# Shaping a nanobody for an IclR helix-turn-helix protein

The target is an IclR helix-turn-helix domain-containing protein from Bacillaceae, possibly a single domain of it.

Target sequence: MACVNGNGKLTQSAKNILQAVENSPKSPADLSRELAIPMFKIRSSMRDMASMGLVQETEGAYQLAPGGKKMLDKSN

Starting nanobody: QVQLQESGGGLVQAGGSLRLSCAASGFTDDNYGSGWYRQAPGKEREFVAWIFPLGATAYADSVKGRFTISRDNAKNTVYLQMNSLKPEDTAVYYCARIDFGTSDDYDYWGQGTQVTVSS

Co-folded model of the target and the binder:
Amino acid sequence: MACVNGNGKLTQSAKNILQAVENSPKSPADLSRELAIPMFKIRSSMRDMASMGLVQETEGAYQLAPGGKKMLDKSN
Amino acid sequence: QVQLQESGGGLVQAGGSLRLSCAASGFTDDNYGSGWYRQAPGKEREFVAWIFPLGATAYADSVKGRFTISRDNAKNTVYLQMNSLKPEDTAVYYCARIDFGTSDDYDYWGQGTQVTVSS
């Protein structure tokens, strides 16, 4: 899943995921259920976003990382 | 305080290549996003390329396949390799950074370097 558009801003899909974890950590299962996205896409997206510094994983849950907050703020 | 300095701009014939550099001082770690923007006379500044802390990249559609962003953490420098240059690439190129590892609230911008592509 692409996280950034050709204009340098977050895609809507990336925004939705980051907003879902903005206030509390969430597991891939929680995200799949809340966003109606298949588990394989959620797992792939979380790996990509973690590698970009947008989220970080702790004990199977993902939370917003400082880079993710900054990118989310700039997309609003 | 972070300072960014671009270099490597100049005059080049269409079809040619240039490599821009953005050297930074004041950063103490590698946890930053960095990128390039450009502004032609009479136009709004536009996105060119971005690199995330762990190396993922993004490009404007107009430069994909011709430009490559990279970074050298040991030198605290980000590069833009520009190949197959066109007159439409003529602009002042600015580097920018976003600190992903601190509570610093500022975007950091360089002074810009002129790139001119003649036909």

The target site combines helix residues S51, M52, P66, G67, K70, M71 and K74 with loop residues V4 through G8, G53 and L54. Numbering runs sequentially along each chain, without an antibody scheme. Every structure and outcome here is computed by a prediction model, not measured in an assay.

Each variant is built on, and compared with, the baseline: the best design so far. The starting nanobody has no reliably predicted placement on the target, so its contacts are unknown.

## Variant 1

Q: What happens when I98→E and D99→Q make the binder's CDR3 more polar?

A: Predicted affinity falls. The placement stays uncertain, so no contact explains why.

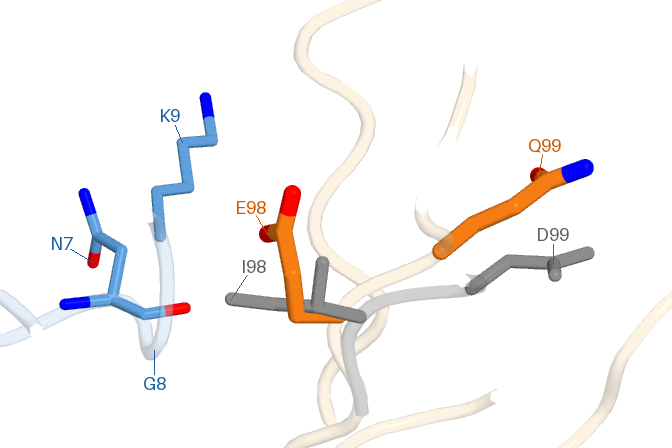
I98→E and D99→Q near target N7, G8 and K9, with the old binder overlaid on the new pose (old side chains gray, new orange, target blue). Dashes in these pictures mark polar contacts in a single prediction; the text goes by what most predictions agree on, which may be fewer bonds.

## Variant 2

Q: F52→Y adds a hydroxyl to an aromatic ring in CDR2. How does it fare?

A: It comes out behind in the prediction, with no dependable interface to interpret.

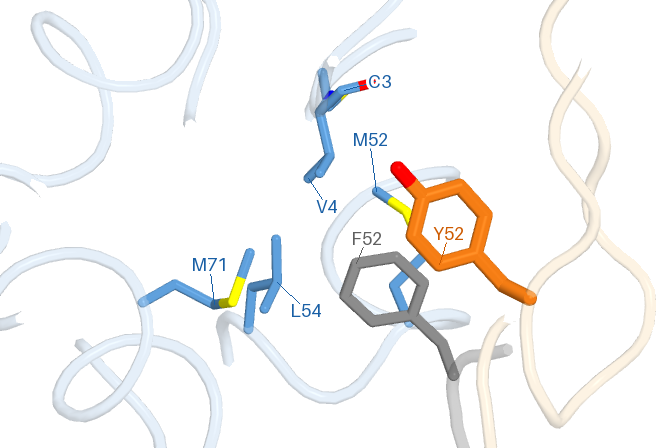
F52→Y among target C3, V4, M52, L54 and M71.

## Variant 3

Q: What does reversing a CDR3 charge with D99→R do?

A: This variant is expected to be a weaker binder, and its placement is unresolved.

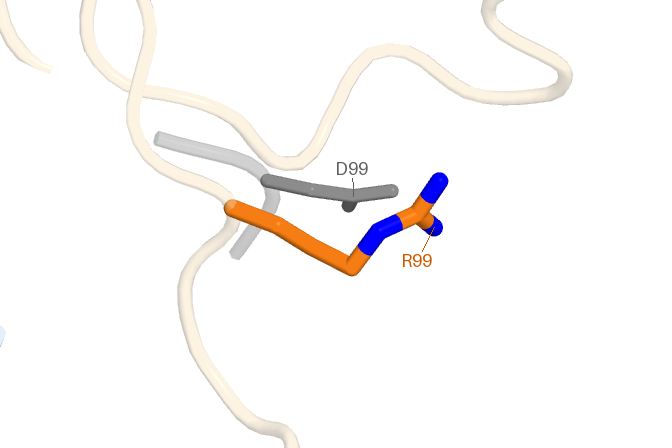
D99→R, with the old binder overlaid on the new pose and no target residue near enough to draw.

## Variant 4

Q: I98→Y and T102→Y bring large aromatic side chains into CDR3. What follows?

A: A predicted loss follows, again without trustworthy contacts.

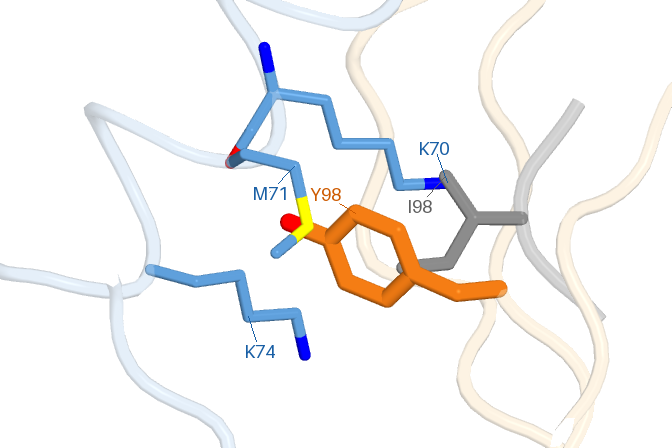
I98→Y beside target K70, M71 and K74.

## Variant 5

Q: In CDR2, F52→L removes a ring and A58→S adds a hydroxyl. Which way does the prediction move?

A: Predicted affinity falls, and the binder still lacks a clear position.

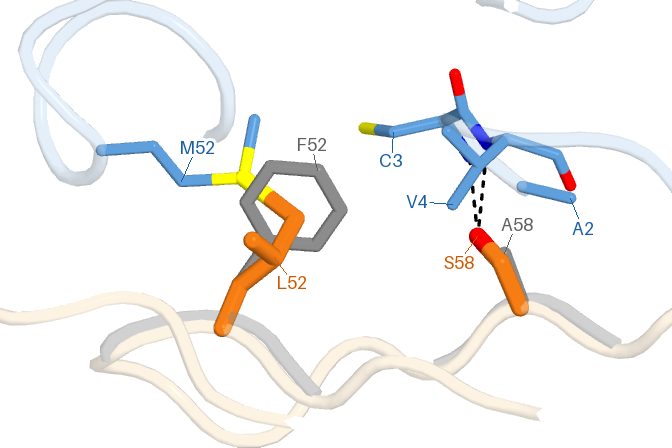
F52→L and A58→S near target A2, C3, V4 and M52, with the old binder overlaid on the new pose.

## Variant 6

Q: What about A58→I, a larger hydrophobic side chain in CDR2?

A: It is predicted to bind more weakly, with no settled pose. The starting design remains the baseline.

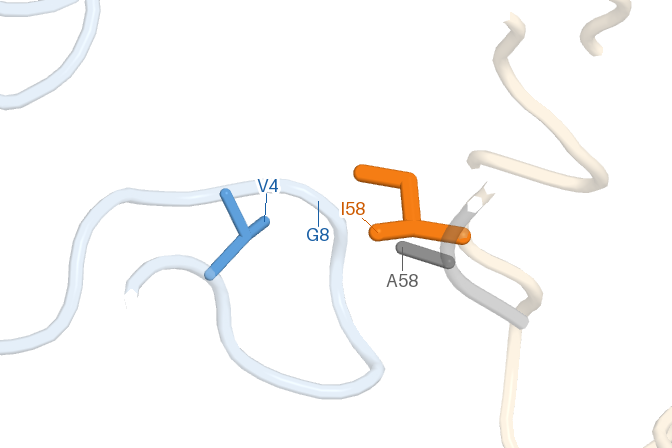
A58→I beside target V4 and G8.

## Variant 7

Q: D30→N removes a charge in CDR1, and S103→T adds a methyl group in CDR3. What is the effect?

A: Predicted affinity rises sharply, and both mutations enter the baseline. The binder now has a defined pose, with its T103 against target P66, while its N30 makes no lasting contact. Threonine's methyl may suit the nonpolar proline ring, but neither mutation is tested alone.

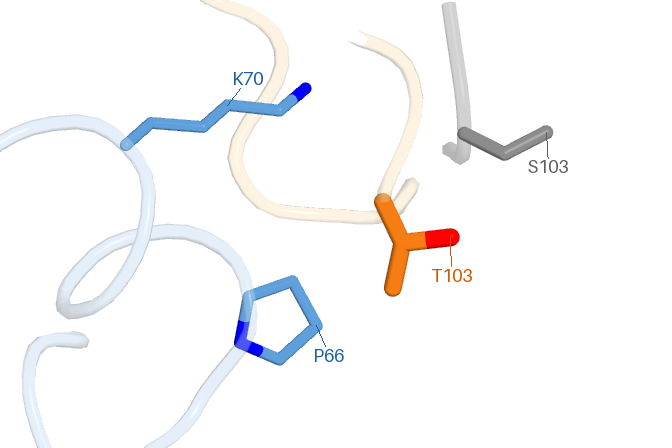
S103→T beside target P66 and K70.

## Variant 8

Q: CDR1's D29 has no consistent contact, while CDR3's I98 rests against target K70 and K74. How do D29→S and I98→D fare?

A: They come out far behind in the prediction, and the pose becomes uncertain. An acid near lysines looks attractive, but isoleucine probably covers their hydrocarbon stems, which aspartate would do poorly.

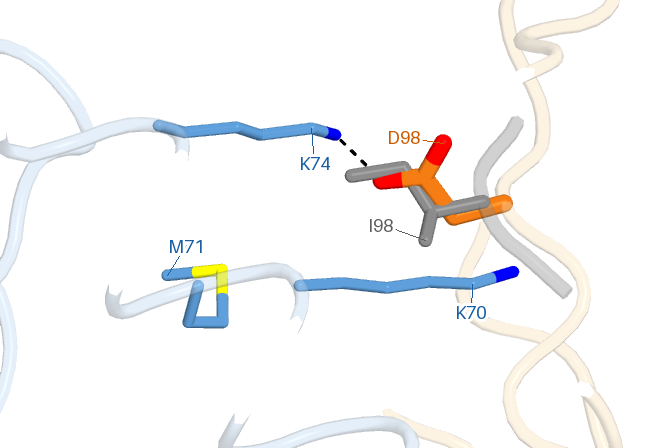
I98→D beside target K70, M71 and K74.

## Variant 9

Q: In CDR3, I98 lies along those same lysines, and T102 hydrogen-bonds to target K70 through backbone and side chain. What do I98→D and T102→N do?

A: The predicted loss is large, and no reliable pose remains. I98→D is a plausible cause shared with variant 8, though the binder's N102 could also disturb the hydrogen bonds.

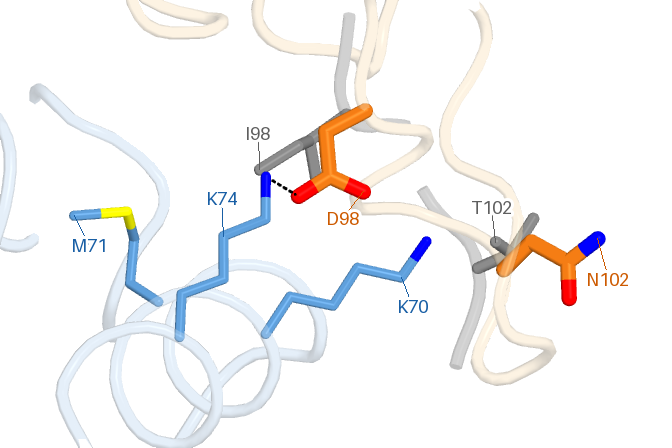
I98→D and T102→N near target K70, M71 and K74.

## Variant 10

Q: Neither N30 in CDR1 nor D105 in CDR3 steadily touches the target. What happens with N30→D and D105→N?

A: The variant is expected to be a much weaker binder. Its N105 only grazes target D73, and its D30 finds no steady partner, so contacts explain little. Undoing D30→N may matter, as may losing the CDR3 charge.

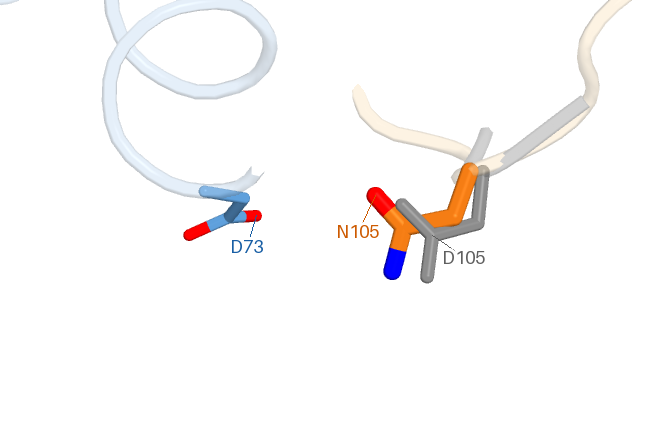
D105→N beside target D73.

## Variant 11

Q: CDR2's Y59 brushes target G6, and CDR3's D107 forms a salt bridge with target K74. What follows from Y59→D and D107→S?

A: Predicted affinity falls steeply, and the placement turns unreliable. Serine cannot pair its charge with a lysine as aspartate does, having none. That is a likely cost, although replacing the tyrosine may contribute.

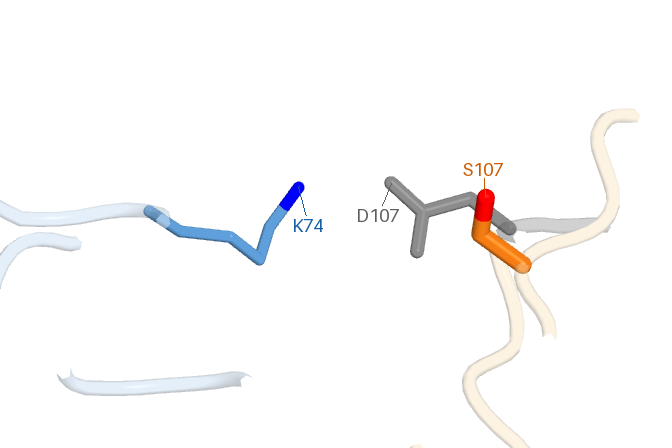
D107→S beside target K74, with the variant overlaid on the earlier pose.

## Variant 12

Q: In CDR3, D104 holds target K70 by a salt bridge and a backbone hydrogen bond, while D107 pairs with target K74. What if D104→E and D107→E lengthen both acids?

A: The design is predicted to bind far more weakly and loses its defined pose. Charge is unchanged, so reach or loop geometry probably matters at one or both positions.

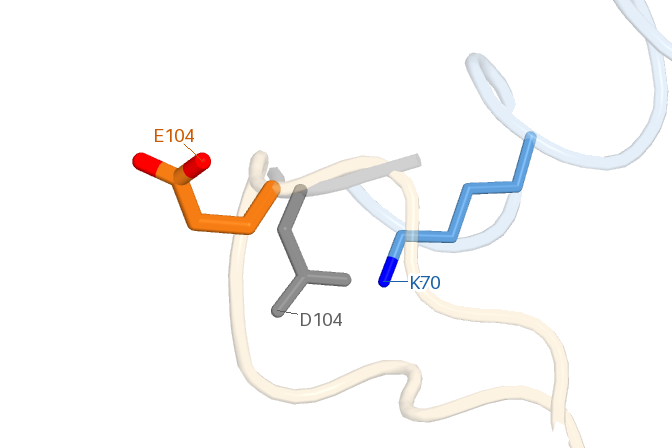
D104→E beside target K70.

## Variant 13

Q: G33 in CDR1 and Y106 in CDR3 have no stable target contacts. How do G33→L and Y106→D fare?

A: They bring a predicted gain and join the baseline. Binder L33 lightly meets target M71, and binder D106 grazes target K70. Elsewhere, binder W50 now rests on target G8 and hydrogen-bonds to its backbone. Meanwhile, binder F52 leaves target M71, binder A56 leaves target M52, and binder D104 loses its salt bridge.

Leucine suits a methionine and aspartate suits a lysine, but either mutation, or the wider rearrangement, could account for the result.

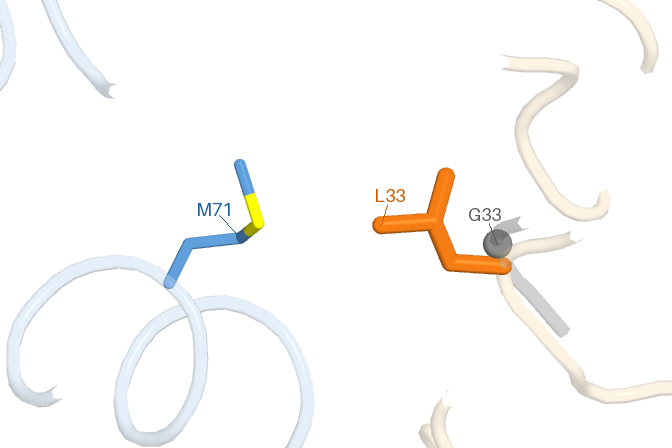
G33→L beside target M71.

## Variant 14

Q: CDR2's L54 leans on target S51. What does removing its side chain with L54→G do?

A: The variant is predicted to bind more tightly and becomes the baseline. Binder G54 forms a backbone-to-backbone hydrogen bond with target S51. Glycine's small size and flexibility probably let the main chains approach.

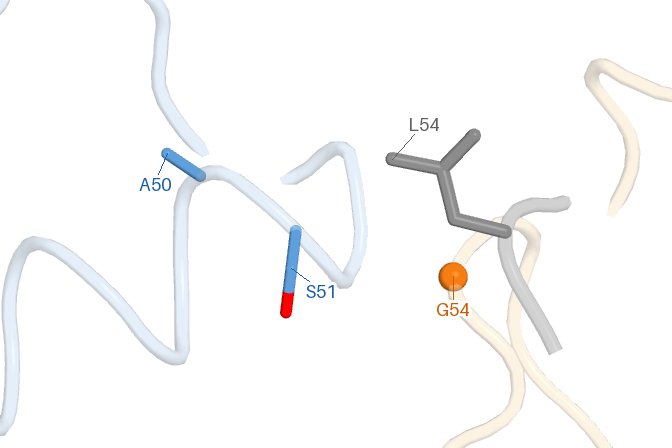
L54→G beside target A50 and S51.

## Variant 15

Q: CDR2's F52 sits against target V4 and M52, and CDR3's D104 hydrogen-bonds through its backbone to target K70. What is the effect of F52→M and D104→Q?

A: The result is a large predicted loss. Binder Q104 keeps the backbone bond, and the new methionine touches target M52 and L54. Binder W50 picks up target V4 and M71 but loses its hydrogen bond to target G8. The phenylalanine ring may help position that tryptophan, though the lost negative charge could also matter.

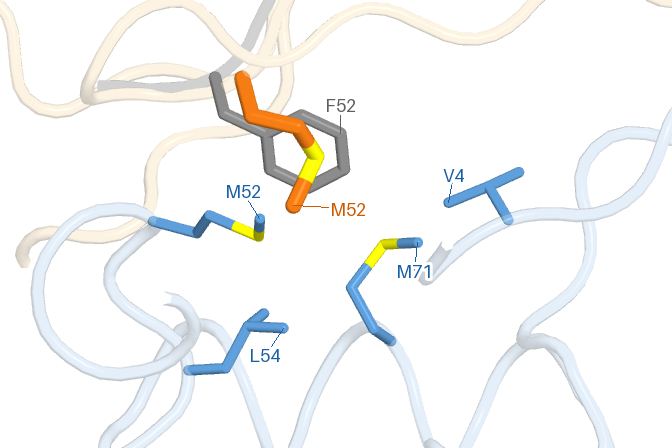
F52→M among target V4, M52, L54 and M71.

## Variant 16

Q: CDR1's S34 has no persistent contact, while CDR3's T103 rests on target P66. What happens with S34→M and T103→A?

A: This pair comes out far behind in the prediction, with no dependable pose. Alanine may be too small to cover the proline, or methionine may crowd the nanobody's own fold.

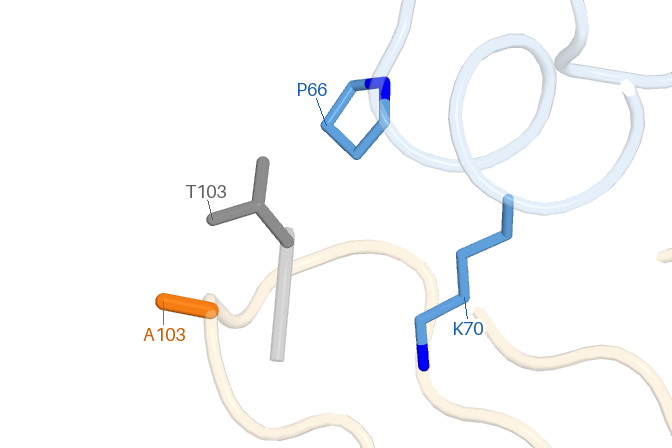
T103→A beside target P66 and K70.

## What this target wants

The best design is variant 14, carrying D30→N, G33→L, L54→G, S103→T and Y106→D. It has a confidently modelled interface and is expected to be a much stronger binder than the start.

Final sequence: QVQLQESGGGLVQAGGSLRLSCAASGFTDNNYLSGWYRQAPGKEREFVAWIFPGGATAYADSVKGRFTISRDNAKNTVYLQMNSLKPEDTAVYYCARIDFGTTDDDDYWGQGTQVTVSS

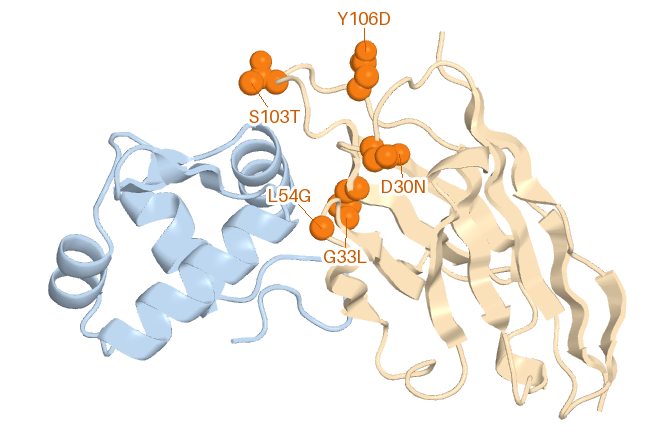
The final complex, with the target pale blue, the binder pale orange and side chains that differ from the start as orange spheres.

Around target K70 and K74, the predictions favor a CDR3 that mixes nonpolar and polar contacts. Hydrophobic binder I98 lies along both lysines, and the short acid D107 pairs with target K74. The backbones of binder D99, T102 and D104, together with T102's hydroxyl, hydrogen-bond to target K70.

The rest of the site appears to suit aromatic and nonpolar groups. Binder F100 covers target G53, L54, G67 and M71, while binder L33 meets target M71 and binder T103 meets target P66. Binder F52, A56 and A58 cover the patch formed by target V4 and M52. Framework F47 and CDR2's W50 hold the target's G6 to G8 stretch, and glycine at binder position 54 allows a backbone bond to target S51.

The predictions disfavor aspartate at binder position 98, lengthening or neutralizing the CDR3 acids, replacing F52 and shrinking T103. Most of these cautions rest on paired mutations, so they are less certain than the preference for G54, which is tested alone.